The site on this DUF1330 domain-containing protein from Gordonia sp. posed a mixed chemical problem. It combined helices bearing acidic and amide side chains among leucines with strands that were largely hydrophobic, so a binder had to cover greasy surface while finding partners for the polar groups it took away from water.

Target sequence: MELCCLIWATQGNAEGATEYEDEVLALLPDYGGEVVARAIGPGLDDMPHETQFLRLPDQQSLDAYLGDPRRLELNDQREELIERTIVYPVRVTGHR

The starting antibody Fv: VH: QVQLQESGPGLVAPSQSLSITCTVSGFSLRAFEMNWVRQPPGKGLEWLGMISSDRDKDYNSALKSRLSISKDNSKSQVFLKMNSLHTDDTARYYCAREGELYQMYWGQGTTVTVSS VL: DIVLTQSPASLSASVGETVTITCRASGNIHGQLAWYQQKQGKSPQLLVYYNPFLADGVPSRFSGSGSGTQYSLKINSLQPDDFGSYYCQHYGDPTTFGGGTKLEIK

A model of the two together, with the target as the first chain:
Amino acid sequence: MELCCLIWATQGNAEGATEYEDEVLALLPDYGGEVVARAIGPGLDDMPHETQFLRLPDQQSLDAYLGDPRRLELNDQREELIERTIVYPVRVTGHR
Amino acid sequence: QVQLQESGPGLVAPSQSLSITCTVSGFSLRAFEMNWVRQPPGKGLEWLGMISSDRDKDYNSALKSRLSISKDNSKSQVFLKMNSLHTDDTARYYCAREGELYQMYWGQGTTVTVSS
Amino acid sequence: DIVLTQSPASLSASVGETVTITCRASGNIHGQLAWYQQKQGKSPQLLVYYNPFLADGVPSRFSGSGSGTQYSLKINSLQPDDFGSYYCQHYGDPTTFGGGTKLEIK
């Protein structure tokens, strides 16, 4: 399954949000997942700070990743650093 | 390995209270929203309410005054309580886990009959 | 609150036919719609999520379509195992279900 993730950092926390995302994305390989592409921008106006394309084997793998205790330990940090997340399924095309 | 199992009283008298426990395994209640849905015999699905990972709650507005949802993360249990039962509350009661992509895993459900 | 209106309420069709079930939302739901199949005596099973994506293990003869307020579930080459009830659901605030469509195989 392929996902698009849009992430908005809280005001003044773009760097911290990126560091949080570094940490949680590093867990993906444990679930057979990968970061297909990751774009980090300035987060101007209503634009997200990060756009990520992720690939995982199936729904079970996604659910296990989201429920990983190492992610859950970071919930307080996530609440401070991440203003909004949108996740939706996609079909990634192209070969970059 | 994701499993949800409802356990309820089976038969309950009118005016009494209903208590149902949903026991889950294979995932953490700290990561996922849980929903309660019922289905009267031969009828459609009716959403009752939800409890989020952070314990925020929402209820079906028509039933809100009679419903209470709570959970115990350490026991992996979600609880539904409904007061002031009527025979129209006879239904199969489900708990369901909702993921980020609206994908739901449903329990088998437990039948509750409200009868004298 | 979003109201979902399914049609038809019941439908009879023969094995091998193609059927279409519709779900109309009272407002734009931006594809945030799922379809479930429920066989008698069983819990609902996910067919389509975040329209039009198929759930794991669902045969490709099932397909979701639509956008905005109009959504459809299509079943190509109807099989005997497709008998049952079908529900659409919007994952809004609050979550809402369509009234259901009962599919009977002739």

All structures and outcomes here were computed rather than measured, and the predicted effects on binding may be mistaken. Binder residues carry H: or L: for the heavy or light chain, and residues without a prefix belong to the target. Numbering runs sequentially along each chain and follows no antibody scheme.

In the starting model, the heavy chain met the helices at Gln59, Asp63, Leu66 and Leu72, and reached the strands with H:Leu101. The light chain laid aromatic rings around Pro89. Each mutant was made from the best design so far and compared with it.

With L:D56R, predicted binding came out weaker than for the starting design. In CDR-L2, L:Asp56 had rested against Asp58 and hydrogen-bonded to the backbone of Gln59. Arginine might seem a better neighbour for an acid, but it cannot accept a hydrogen bond as aspartate does. The mutant could not be placed reliably on the target, so the cause remained uncertain.

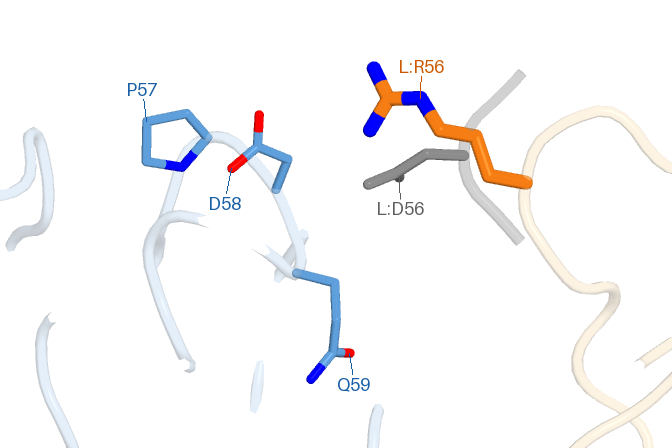
L:D56R is shown near Pro57, Asp58 and Gln59, with the old side chain gray, the new one orange and target residues blue. Throughout, dashed lines are the polar contacts of just the one model drawn; the text follows the consensus of the predictions, so the two can differ.

With H:S28T and H:F32Y introduced into CDR-H1, predicted affinity fell sharply. H:Ser28 had only grazed Leu72, whereas H:Phe32 had lain against Asp63 and Leu66. The edits added a methyl and a hydroxyl, respectively, and either might have disturbed the fit. No dependable model of the complex emerged to tell them apart.

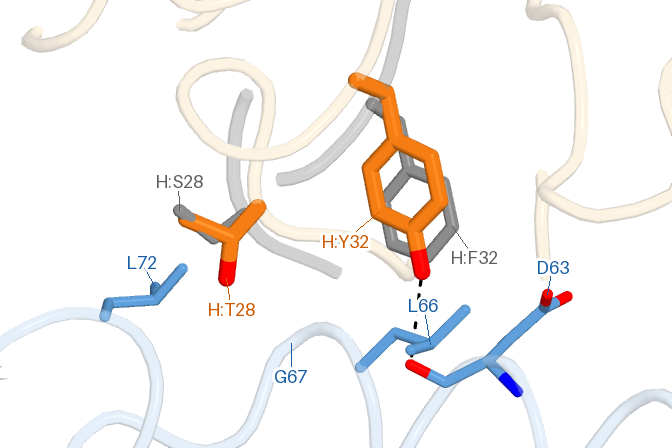
H:S28T and H:F32Y are shown with Asp63, Leu66, Gly67 and Leu72.

Introduced into the best design so far, L:P52E produced a predicted gain in binding. The CDR-L2 proline had made no lasting contact, but glutamate formed a salt bridge with Arg91 in a target loop, and neighbouring L:Phe53 now leaned on that arginine too. An idle position had acquired a complementary charge, which probably explained the gain. The edit was carried forward.

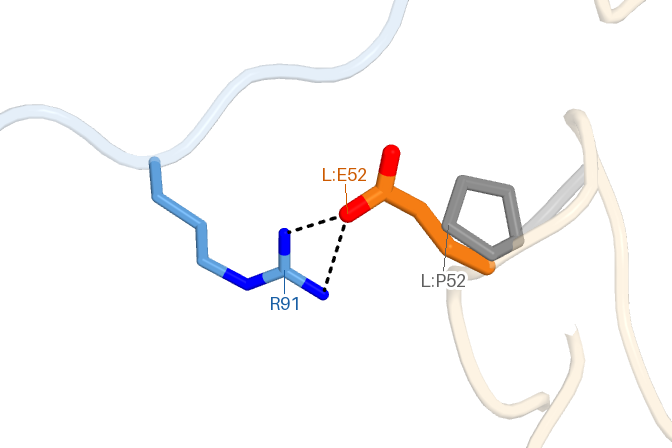
L:P52E is shown beside Arg91.

The next mutant combined H:Y105Q and L:D56K, and its predicted affinity worsened. Position H:105, in CDR-H3, merely exchanged a faint touch on Gln59 for one on Gln60. L:Lys56 formed a salt bridge with Asp58 but gave up the hydrogen bond to the Gln59 backbone, and H:Arg30 stopped nestling against Leu72. The new charge pair and small gains elsewhere were evidently not enough, though neither edit could be blamed alone.

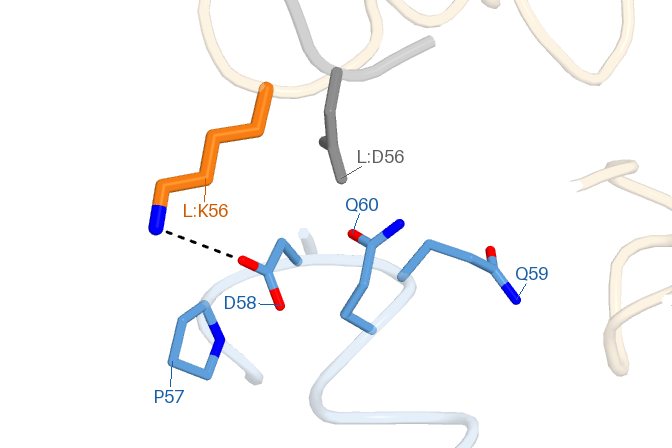
L:D56K is shown with Pro57, Asp58, Gln59 and Gln60.

For the L:D56T mutant, binding was expected to decrease relative to the best design so far. Threonine stayed against Asp58 and hydrogen-bonded to Gln59, but the original bond to that residue's backbone was gone, and H:Arg30 again lost its close fit with Leu72. Arginine, lysine and threonine had all appeared in weaker mutants, suggesting that the carboxylate's bond to the backbone outweighed the cost of an acidic neighbour.

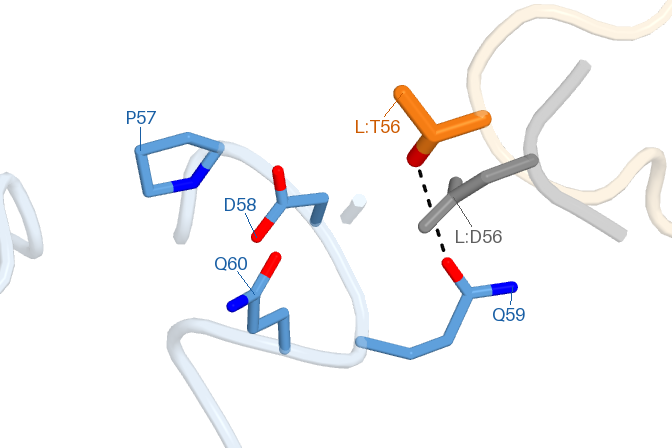
L:D56T is shown with Pro57, Asp58, Gln59 and Gln60.

In the prediction, L:Y49W rendered the binder far less sticky toward the target. This framework tyrosine, just before CDR-L2, had sat against Pro89. The larger indole may not have fitted the same space, but the mutant's position on the target was too uncertain to confirm that.

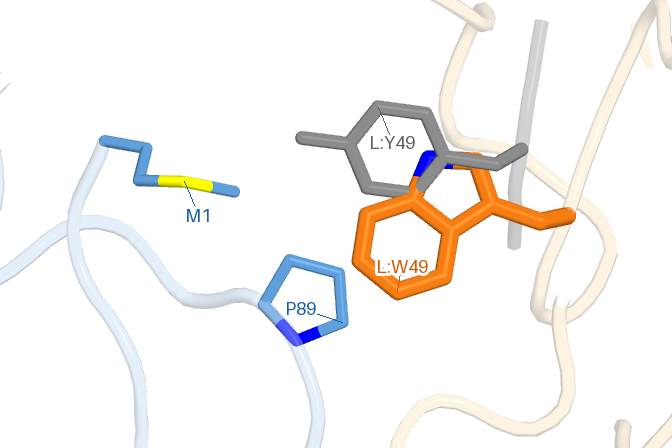
L:Y49W is shown with Met1 and Pro89.

With H:D54E, predicted binding came out about equal to that of the best design so far. The CDR-H2 aspartate had been close to the like charge of Glu79, while the longer glutamate kept no regular contact with the target. Ending that encounter brought no clear benefit, so any repulsion was probably mild. Aspartate was retained.

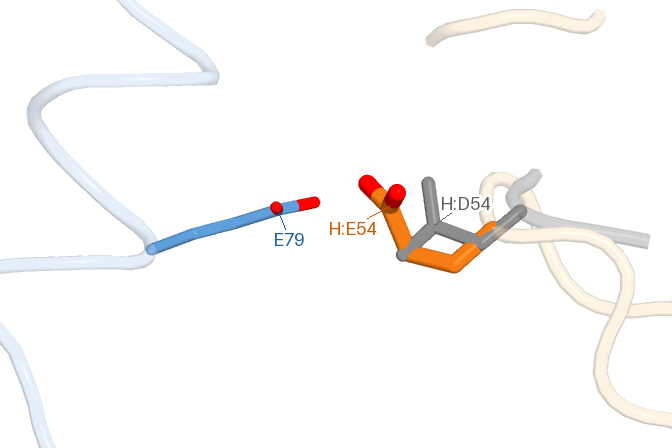
H:D54E is shown near Glu79.

With L:F53Q introduced, the computed affinity dropped steeply. The CDR-L2 phenylalanine had spanned Pro89, Val90 and Arg91, whereas glutamine reached only Pro89. The salt bridge from L:Glu52 to Arg91 also disappeared. A broad ring seemed to serve twice here, covering nonpolar surface and steadying the arginine for its acidic partner.

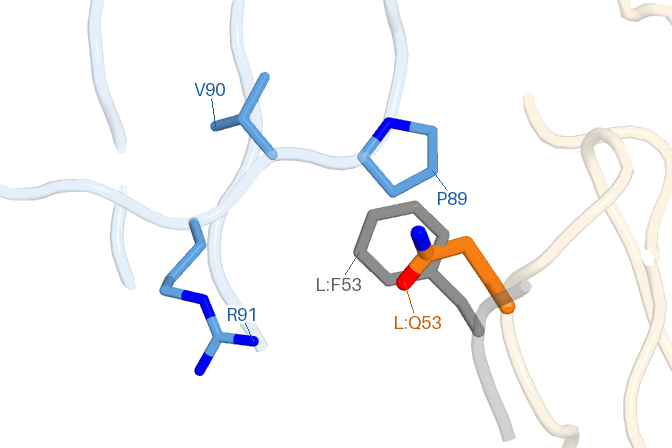
L:F53Q is shown with Pro89, Val90 and Arg91.

Made together in CDR-H3, H:G99N and H:Q103I produced a gain in modelled binding. Glycine had offered no stable contact, and H:Asn99 now hydrogen-bonded to Asp63, an amide being a natural donor for a carboxylate. H:Ile103 replaced a hydrogen bond to Gln59 with nonpolar contact. Elsewhere, L:Tyr50 gained a hydrogen bond to the Val87 backbone as H:Glu100 left that valine. The credit could not be divided, and both edits were kept.

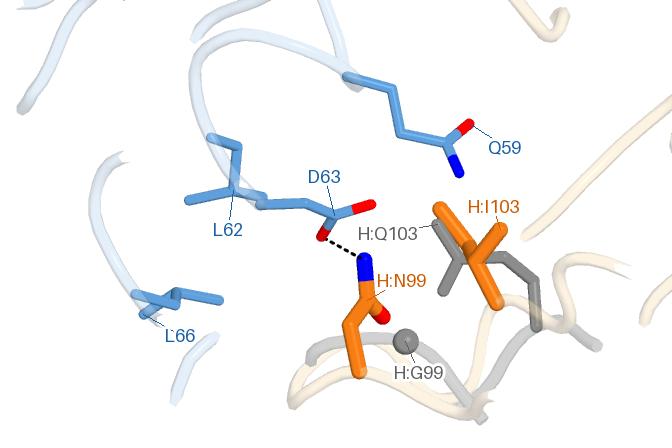
H:G99N and H:Q103I are shown with Gln59, Leu62, Asp63 and Leu66.

Next came L:Y50L, for which predicted affinity worsened greatly. The CDR-L2 tyrosine had covered Tyr88 and Pro89 while bonding to the Val87 backbone. Leucine, with neither ring nor hydroxyl, held only Pro89. The damage spread along the loop: L:Glu52 lost its salt bridge, and L:Phe53 came away from Val90 and Arg91. The tyrosine apparently helped seat this whole stretch.

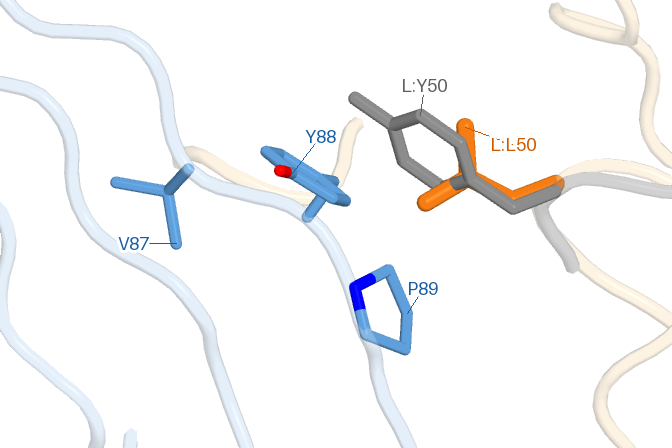
L:Y50L is shown with Val87, Tyr88 and Pro89.

Once H:Y102N and L:T95S were made, binding was expected to increase relative to the best design so far. In CDR-H3, H:Tyr102 had lacked a consistent partner, but asparagine hydrogen-bonded to Gln59. H:Met104 took over from H:Ile103 against that glutamine, and L:Glu52 drew closer to Arg91, although the L:Tyr50 backbone bond and the contact of H:Glu100 with Leu66 lapsed. Position L:95, in CDR-L3, stayed off the target with either side chain. The new amide was thus the likelier contributor, though it was not tested alone. Both edits went forward.

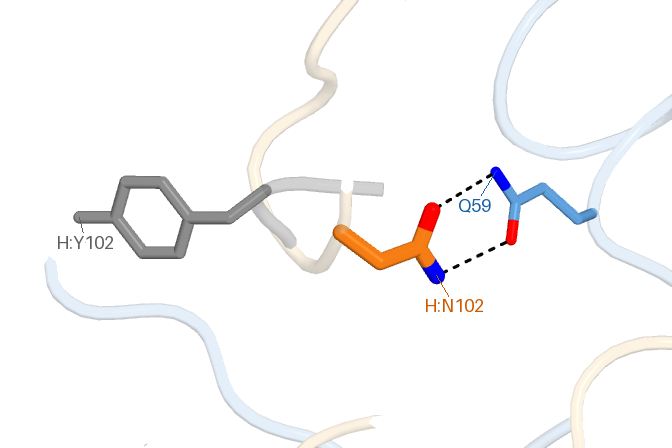
H:Y102N is shown beside Gln59.

Together, H:R97F and H:Y105F were predicted to make the binder much less sticky. At the base of CDR-H3, H:Arg97 had formed a salt bridge with Asp63. Phenylalanine still touched that acid but could not balance its charge. H:Phe105 lost only the tyrosine's slight brush with Asp63, while H:Asn102 and H:Met104 both let go of Gln59. The missing salt bridge was the most plausible cause, with the second edit's share unknown.

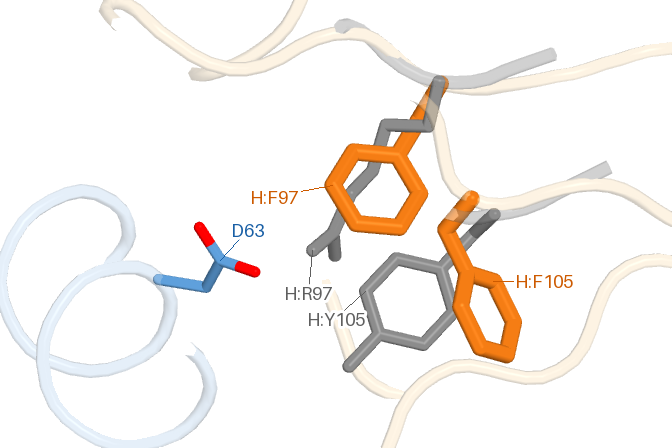
H:R97F and H:Y105F are shown with Asp63.

With H:E98D, predicted binding came out stronger than for the best design so far. Neither acid at this CDR-H3 position made sustained contact with the target, so the contacts did not explain the result. The shorter side chain may have influenced the loop's shape. The edit was retained.

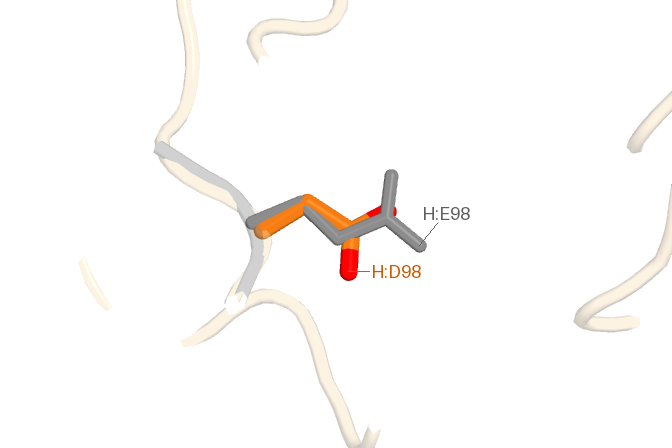
H:E98D is shown with no target residue near enough to be drawn.

With H:F32Y and L:Y50N introduced, predicted affinity fell a long way. H:Tyr32 stayed on Leu66 and hydrogen-bonded to the Asp63 backbone, but H:Arg30 lost its hold on Leu72 and H:Arg97 fitted less closely against Asp63. L:Asn50 kept Pro89 and lost Tyr88, as leucine had, while L:Asp56 gained contacts with Gln59 and Gln60. Losing the ring at L:50 could have sufficed. H:Tyr32 had now featured twice in much weaker mutants, but never by itself.

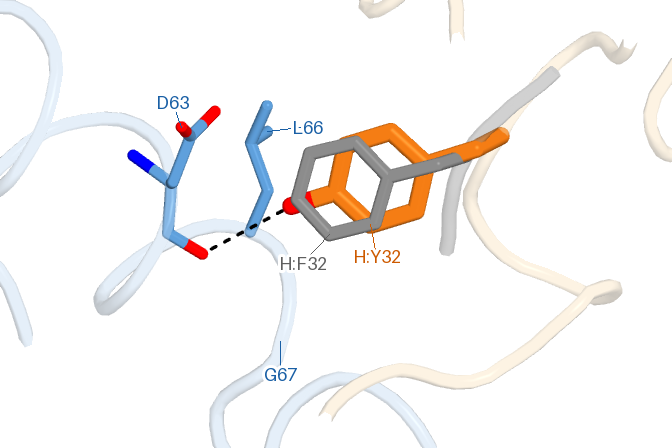
H:F32Y is shown with Asp63, Leu66 and Gly67.

Introduced into the best design so far, H:R30K and L:F53W produced no net change in predicted binding. In CDR-H1, lysine remained against Leu72 but lacked arginine's hydrogen bond to that residue's backbone, and its own backbone bonded to Asn75. Tryptophan still covered Pro89 and Val90, though both it and L:Glu52 lost some contact with Arg91. Preserving a long cation and an aromatic ring seemed tolerable, unless the two effects cancelled. Neither edit was kept.

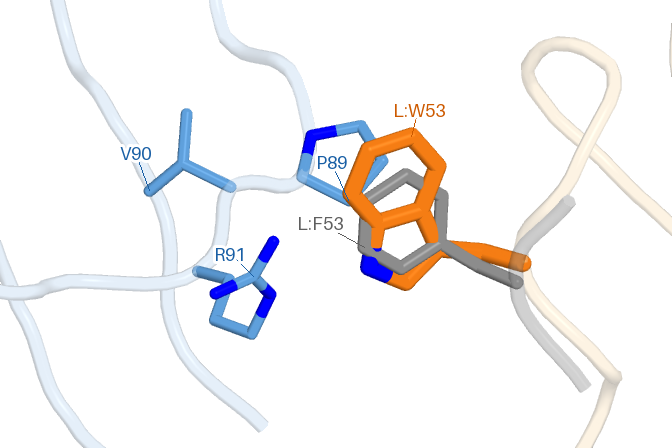
L:F53W is shown with Pro89, Val90 and Arg91.

The following mutant carried H:R97I and L:Y49F, and its computed affinity worsened markedly. Isoleucine abandoned Asp63 altogether, and the contacts of H:Asn102 and H:Met104 with Gln59 vanished again, despite new nonpolar contacts elsewhere. L:Phe49 sat on Pro89 as tyrosine had. The resemblance to the H:R97F mutant pointed to the missing arginine, although a role for the L:Tyr49 hydroxyl was not excluded.

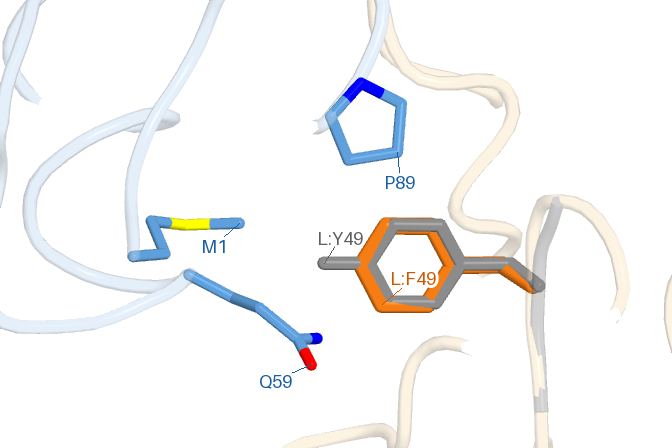
L:Y49F is shown with Met1, Gln59 and Pro89.

For the mutant with H:R30K and H:N99T, binding was expected to decrease substantially. Lysine now only skimmed Leu72 and Asn75. Threonine, shorter and branched, lost asparagine's hydrogen bond to Asp63, and H:Asn102 and H:Met104 parted from Gln59. Since H:R30K had been tolerated in another pairing, H:N99T was the stronger suspect.

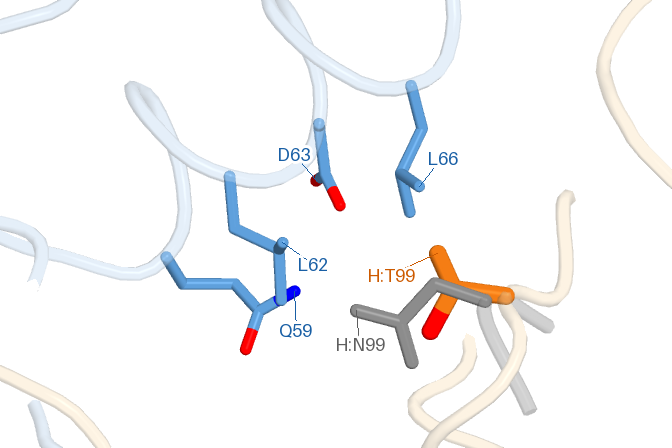
H:N99T is shown with Gln59, Leu62, Asp63 and Leu66.

The pair H:N99D and H:N102G left the binder far less sticky in the prediction. H:Asp99 put a negative charge against Asp63 where the amide had offered a hydrogen bond, and glycine removed the side chain that had bonded to Gln59. H:Arg30, H:Arg97 and H:Leu101 also loosened from Leu72, Asp63 and Val87, respectively. Repulsion and the loss of both amides probably contributed, in unknown proportions.

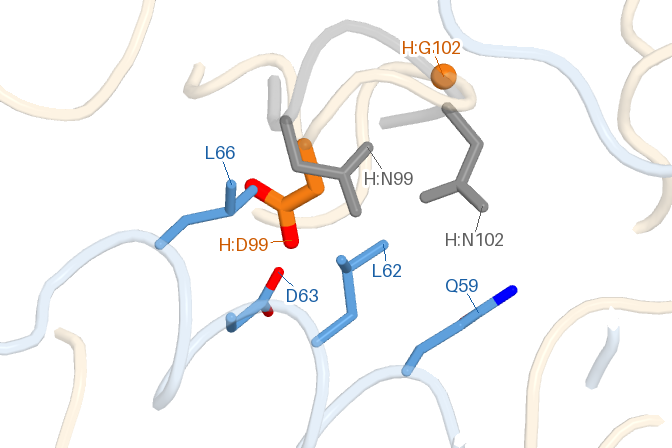
H:N99D and H:N102G are shown with Gln59, Leu62, Asp63 and Leu66.

The best design overall was the one reached with H:E98D, which also carried H:G99N, H:Y102N, H:Q103I, L:P52E and L:T95S. It was predicted to bind far better than the starting design, and its interface was modelled with confidence.

Final sequence: VH: QVQLQESGPGLVAPSQSLSITCTVSGFSLRAFEMNWVRQPPGKGLEWLGMISSDRDKDYNSALKSRLSISKDNSKSQVFLKMNSLHTDDTARYYCARDNELNIMYWGQGTTVTVSS VL: DIVLTQSPASLSASVGETVTITCRASGNIHGQLAWYQQKQGKSPQLLVYYNEFLADGVPSRFSGSGSGTQYSLKINSLQPDDFGSYYCQHYGDPSTFGGGTKLEIK

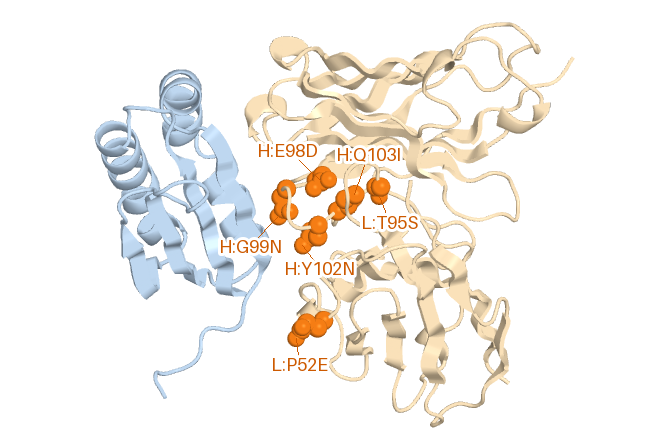
The whole final complex is shown with the target pale blue, the binder pale orange and the side chains that differ from the start as orange spheres.

On the helical side, the predictions favored a positive charge and a neutral donor for Asp63, supplied by H:Arg97 and H:Asn99, and an amide at H:102 for Gln59, with H:Met104 alongside. H:Phe32 covered Leu66, and a long basic side chain at H:30 reached Leu72. Most of this evidence came from paired edits. Aspartate was preferred to glutamate at H:98 for reasons the contacts did not reveal.

On the strand side, they favored aromatic rings at L:49, L:50 and L:53 around Pro89, with an acid at L:52 for Arg91. H:Leu101 covered Leu3, Val87 and Tyr88, though it was never varied. Between the two regions, aspartate at L:56 suited the Gln59 backbone despite neighbouring Asp58.

The predictions argued against nonpolar residues at H:97, threonine or an acid at H:99, tryptophan at L:49, removal of the rings at L:50 or L:53 and, less certainly, tyrosine at H:32. They also discouraged a positive charge at L:56, where a salt bridge seemed a poor exchange for the existing hydrogen bond to the target's backbone.